# A helical minibinder against an alphaproteobacterial oxidoreductase

The target is an oxidoreductase from Alphaproteobacteria, probably involved in sulfite reduction.

Target sequence: MPLIKNGAIAEDAWQFPADDAPLPGQGPVAISLERWQREREVLQARRAPLGLLVKSDTQVEDFAADLAEFELIALDFPTFRDGRPYSAARLLRERHGYTGELRAVGDVSRDQFLFMHRCGFDAFQVSSGGALEGWLRAVSEISIWYQPTGDPRGALGTLRHRRAAAE

Starting binder: SKEEKMLEELEEAIDAFERLLAMIIKHYRRTPKKGEEARKILKTQLENLIEMFKYDVERILKKYQ

Predicted starting complex, target first:
């Protein structure tokens, strides 16, 4: 599947083995949270990068303590209308400080691109060559990917947590 | 306290909603051709924001129940 990263087509070295399949002998692998929990020591012993494939019904708190282990977190959209992957992306970036690749996978639409980026996604797994051309056009039309200027995201991106007075 | 932590997380979700809404509106204002495609994108972005906020509220209330 084509990968869009940093506003361009990128090579995807990541392998996504099924939970019951042997791990590849080499190369970066992304695995489910369940497999991570079951096979932690074997996975930690690999000399290749680890990634996590996260279903939309998984709470970020269930893996937040292990974020340093993963160079990739892929958040699955079961449908493009699902709000849960957006919430997870925002929490990962804003509450937990995750700085690795944050990838949108599954039912991913170019109409969502700006919103996904604003929520913290920086990689997008797209389905076909026709969809790819539409994606590249959409990305090229949005200047915030290419230059940090008087970007409202920069001016508005700092959120201060406000403590409400107790009743 | 448990209640104070819940309120703080709700405030975070409200702040995120407001920031993202402002960015959606600002992007639409800057769109050079406001045709059917631009309106469809605006609608989709607003719907996604509403769904995200709905899940944020539900998650927070459940977390601190």
């Amino acid at each position: 599947m084509p990968l869009i990263k940093n506003g361009a087509i990128a090579e995807d070295a990541w392998q996504f083995p099924a939970d019951d399949a042997p791990l590849p002998g080499q190369g970066p692998v992304a695995i489910s949270l369940e497999r991570w929990q079951r096979e932690r020591e074997v996975l930690q012993a690999r000399r290749a990068p680890l990634g996590l494939l996260v279903k939309s019904d998984t709470q970020v708190e269930d893996f937040a303590a292990d974020l340093a282990e993963f160079e990739l977190i892929a958040l699955d959209f079961p449908t493009f209308r699902d709000g849960r992957p957006y919430s997870a992306a925002r929490l990962l970036r804003e509450r937990h400080g995750y700085t690795g690749e944050l990838r949108a996978v599954g039912d991913v639409s170019r109409d969502q691109f700006l919103f996904m980026h604003r929520c913290g996604f920086d990689a997008f797994q797209v389905s076909s060559g026709g969809a790819l051309e539409g994606w590249l056009r959409a990305v090229s039309e949005i200047s915030i990917w290419y230059q940090p200027t008087g970007d409202p995201r920069g001016a508005l991106g700092t959120l201060r947590h406000r403590r409400a007075a107790a009743e | 306290s448990k209640e104070e932590k819940m309120l703080e997380e709700l405030e975070e979700a409200i702040d995120a909603f407001e920031r993202l809404l402002a960015m959606i509106i600002k992007h639409y204002r800057r769109t050079p051709k406001k045709g059917e495609e631009a309106r469809k994108i605006l609608k989709t972005q607003l719907e996604n924001l509403i769904e995200m906020f709905k899940y944020d509220v539900e998650r927070i209330l459940k977390k601190y129940q």

Every structure and every effect on binding described here is a computed prediction, not a measurement.

## The binder's helices against target R90, R95 and F115

Step 1 applies E12->V + R30->E + I41->F + L49->I to the starting binder, which serves as the reference, and ranks far lower. No reliable binding mode emerges. In the reference, binder E12 forms a salt bridge with target R95, while binder I41 and L49 rest against target D111 and F115; R30 has no lasting partner. Any of these replacements could be responsible.

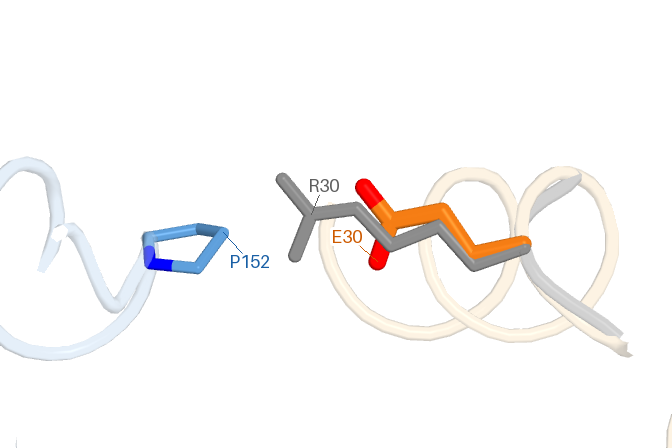
R30->E near target P152, overlaid on the reference pose, with the old side chain gray, the new one orange and target residues blue. These views use one predicted model apiece and draw its polar contacts as dashes; the text goes by what most predictions agree on, which may be fewer bonds.

Step 2, E8->D + E11->L + E12->A + A16->V, also ranks far lower, and its placement is uncertain. Binder E8 and E11 hold no steady contacts, so suspicion falls on removing the charge that pairs with target R95 and on enlarging the alanine beside target R90.

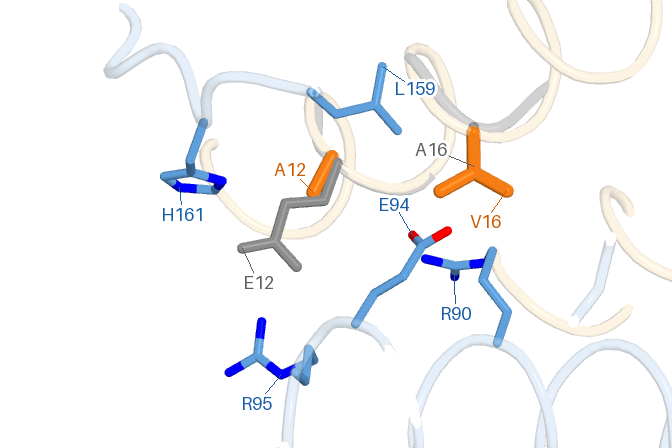
A16->V and E12->A overlaid on the reference pose, with target R90, E94 and R95.

In step 3, E9->F is predicted to be harmful. Binder E9 lies along target R95 and pairs with its charge. Phenylalanine keeps the packing but cannot form the salt bridge, and the binder shifts. That pairing seems to be worth more than relief from the nearby negative charge of target E61.

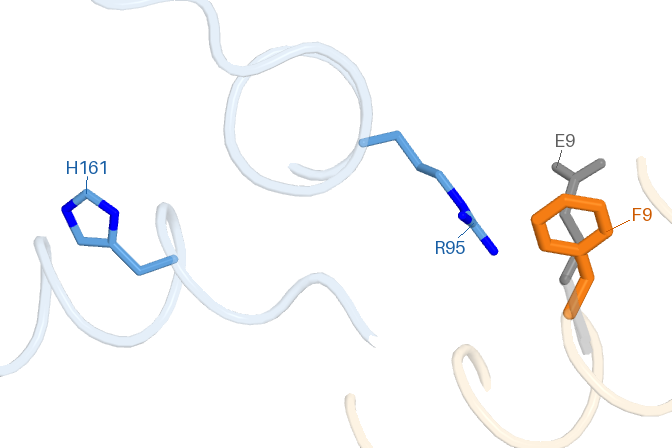
E9->F with target R95 and H161.

Step 4 combines E11->P + L20->A + I24->V + Q45->G and ranks far below the reference, without a dependable pose. Binder L20 and I24 normally cover target F115, and Q45 grazes it. Smaller side chains probably leave the ring poorly covered, while proline and glycine may also destabilize the helices.

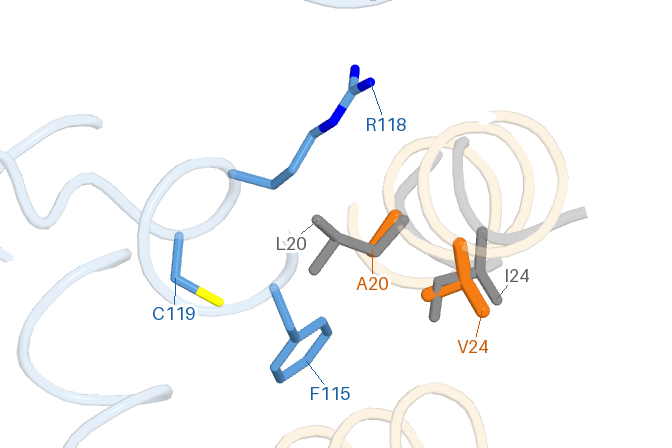
L20->A and I24->V overlaid on the reference pose, with target F115, R118 and C119.

With E8->M + E9->G + A16->T + E37->F, step 5 ranks lower. The salt bridges from binder positions 9 and 37 to target R95 and R110 disappear, and the new F37 hardly reaches the target. The binder shifts, losing the pairing of its K63 with target E61. Binder T16 gains a hydrogen bond to target R90, and helix 2 picks up packing on target D111 and L114, but these gains apparently do not cover the losses.

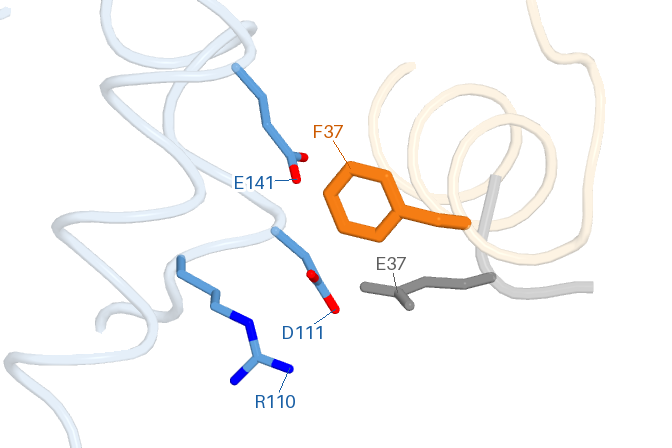
E37->F with target R110, D111 and E141.

## Along helix 1

E8->A, in step 6, is predicted to be harmless but brings no gain, so the reference stays. Neither side chain steadily touches the target, which suggests that this glutamate contributes little.

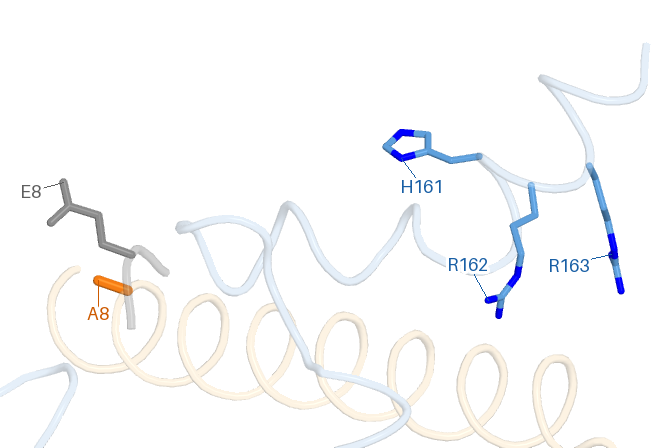
E8->A with target H161, R162 and R163.

Step 7 tries E9->Y, which ranks far lower. Like phenylalanine, tyrosine leans on target R95 without pairing with its charge. The binder moves, and its E37 and R59 lose hold of target R110 and L91. An aromatic ring appears to be a poor substitute for the carboxylate here.

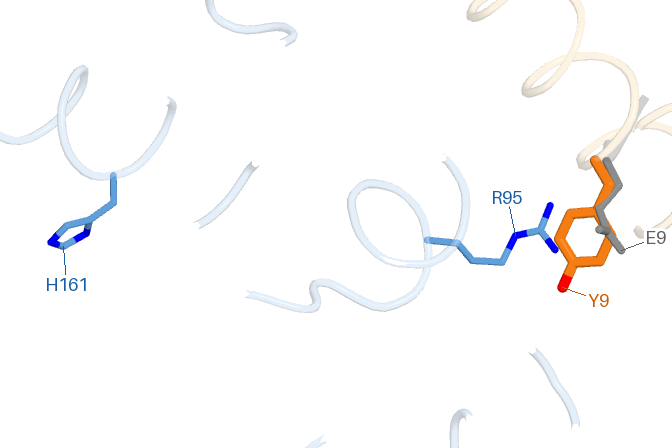
E9->Y with target R95 and H161.

The replacement in step 8, L20->V, is predicted to be very harmful. Binder L20 spans target F115 and R118, whereas the shorter valine reaches only F115. The salt bridge between binder E37 and target R110 also goes. Hydrophobic character alone seems insufficient without leucine's reach.

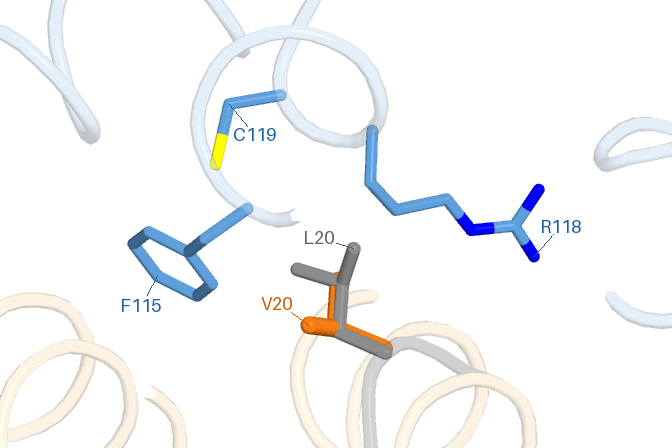
L20->V with target F115, R118 and C119.

Step 9 isolates A16->V, which ranks far lower and leaves no trustworthy pose. Binder A16 fits against target R90, so crowding is plausible, and this replacement could by itself account for step 2. Size may not be the whole explanation: the similarly shaped threonine of step 5 retains a pose, perhaps because it can hydrogen bond to the arginine.

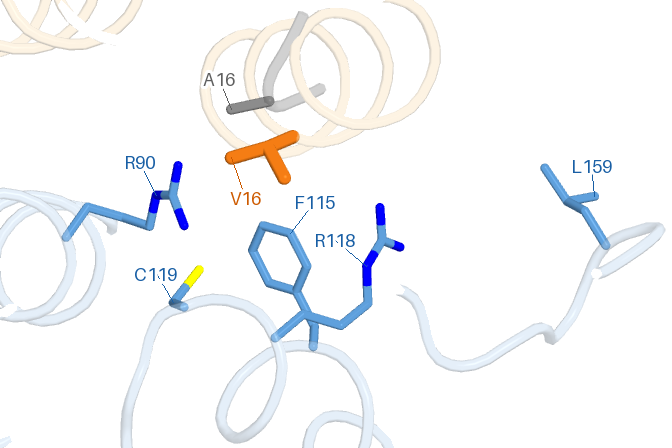
A16->V with target R90, F115, R118, C119 and L159.

For E8->R, step 10, the ranking is essentially unchanged and the reference is kept. Arginine finds no steady partner either. Elsewhere, binder Q45 gains packing on target L114 while binder E37 loses target R110. Position 8 appears indifferent even to charge reversal.

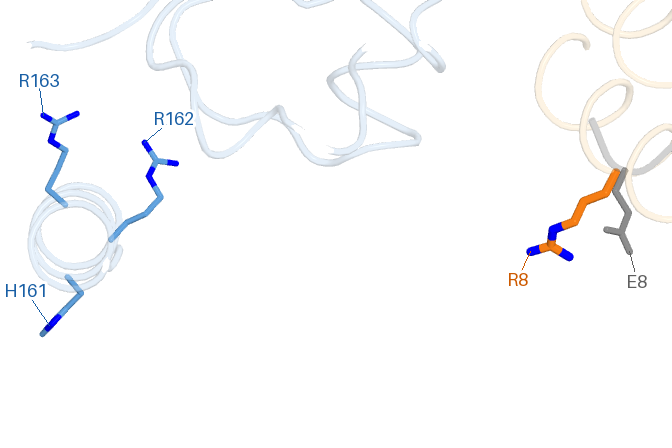
E8->R with target H161, R162 and R163.

Step 11, E4->W + E8->T + D15->Q + R19->Y, ranks far lower, with no well-defined complex. Of these binder residues, only R19 has a steady contact in the reference, a salt bridge with target E94. Its loss is a likely cause, though it is not tested alone.

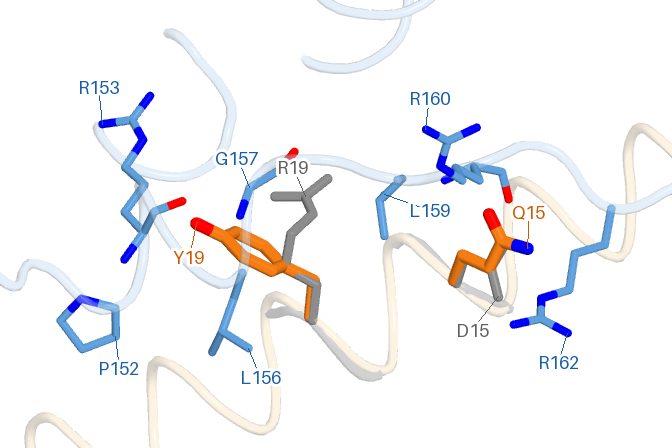
R19->Y and D15->Q overlaid on the reference pose, with target residues including L156, L159, R160 and R162.

## Around target Y86, L114 and F115

In step 12, E9->K + E12->K + D15->E + M52->F ranks far lower, and the binder has no settled position. The lysines put positive charge where glutamates paired with target R95. Meanwhile a rigid ring replaces binder M52, whose flexible chain fits against target Y86, S87 and F115. Repulsion, crowding or both may be at work.

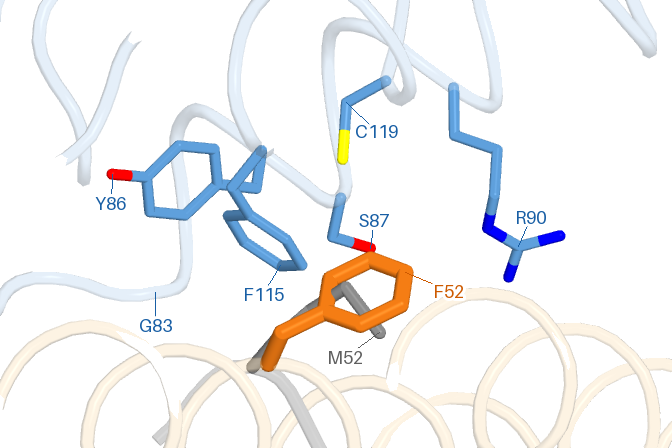
M52->F overlaid on the reference pose, with target Y86, S87, R90 and F115.

H27->E, step 13, is predicted to do great harm on its own. Binder H27 lies against target L114, and with glutamate the pose becomes unreliable. A carboxylate is presumably a poor neighbour for this nonpolar side chain.

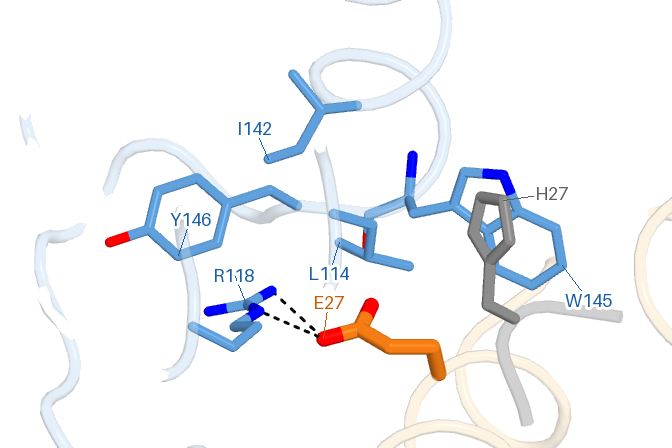
H27->E with target L114, R118, I142, W145 and Y146.

Step 14 makes L49->F and ranks far lower, again without a credible pose. Binder L49 contacts target F115, and a second aromatic ring might seem a natural partner. The likelier reading is that this spot demands a particular shape, which leucine supplies.

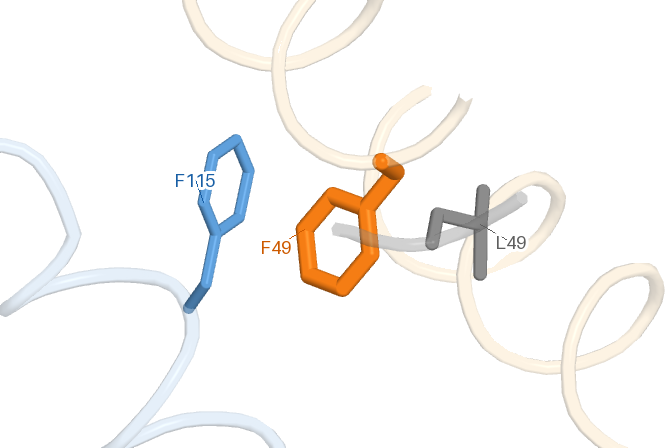
L49->F with target F115.

## Helix 2 beside target Y86 and D111

Step 15, N48->S, ranks higher and becomes the reference. Binder N48 hydrogen bonds to target Y86 and packs against Y86 and F115. Serine keeps that packing but bonds to target Q112 instead. The pose shifts, bringing binder T44 onto target F80. A smaller polar side chain may let helix 2 settle more comfortably.

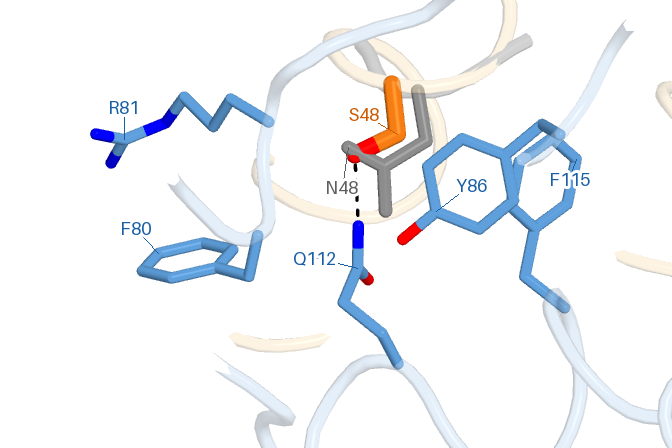
N48->S with target F80, R81, Y86, Q112 and F115.

Step 16 adds K26->E + K40->R + I41->V + E51->A, which together are predicted to be helpful and are kept. Binder K26 had no steady contact, but E26 lies against target W145 and L156. Binder R40 preserves the salt bridge with target D111, despite approaching the like charge of target R110. Binder V41 largely withdraws from D111, and position 51 remains marginal.

Elsewhere, binder T44 moves from target F80 to D111, binder S48 hydrogen bonds to target Y86, and binder M52 reaches target R90, while binder E47 loses its salt bridge with target R81. The broader footprint of helix 1 may help, but no single replacement can be credited.

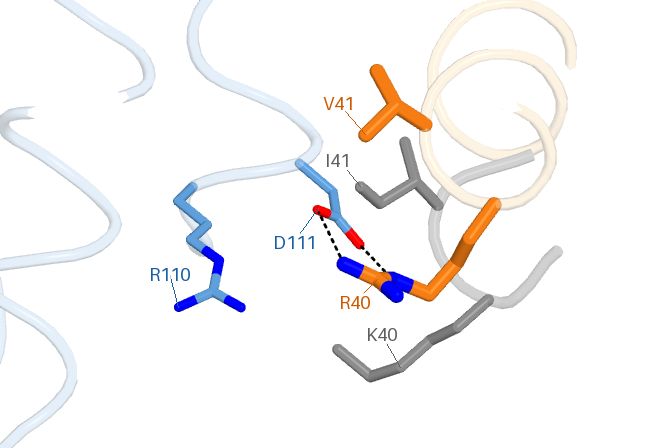
K40->R and I41->V with target R110 and D111.

## What the target asks of a binder

The best design carries K26->E + K40->R + I41->V + N48->S + E51->A. It ranks far above the start, with a confidently predicted interface.

Final binder: SKEEKMLEELEEAIDAFERLLAMIIEHYRRTPKKGEEARRVLKTQLESLIAMFKYDVERILKKYQ

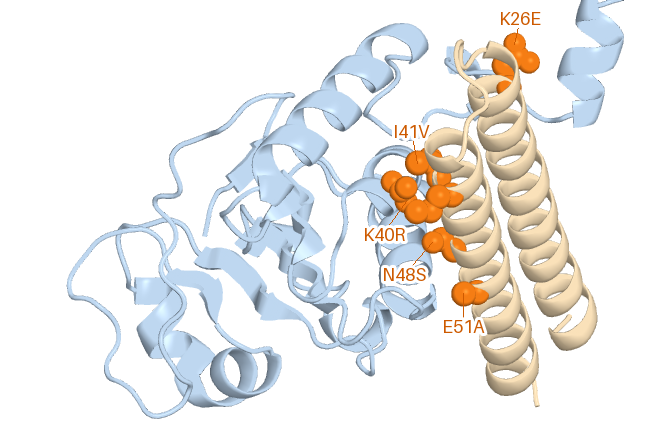
The final complex, with the target pale blue, the binder pale orange and side chains that differ from the start as orange spheres.

The predictions favor a closely fitted nonpolar center around target F115, formed by binder L20, I24, L49 and M52, with H27 against target L114. Leucine is preferred to valine at binder position 20 and to phenylalanine at 49. Alanine suits position 16 beside target R90, and the small, polar serine suits position 48 beside target Y86.

Around that center, the predictions favor complementary charges: binder E9 and E12 for target R95, binder D56 for target R90, binder R19 for target E94, and a basic residue at binder position 40 for target D111. Of these, only E9 is tested alone, and support for binder E26 against target W145 and L156 likewise comes from a combined step. Binder position 8 tolerates varied side chains. The replacements to avoid are aromatic rings at binder positions 9 and 49, valine at 16 or 20, and glutamate at 27.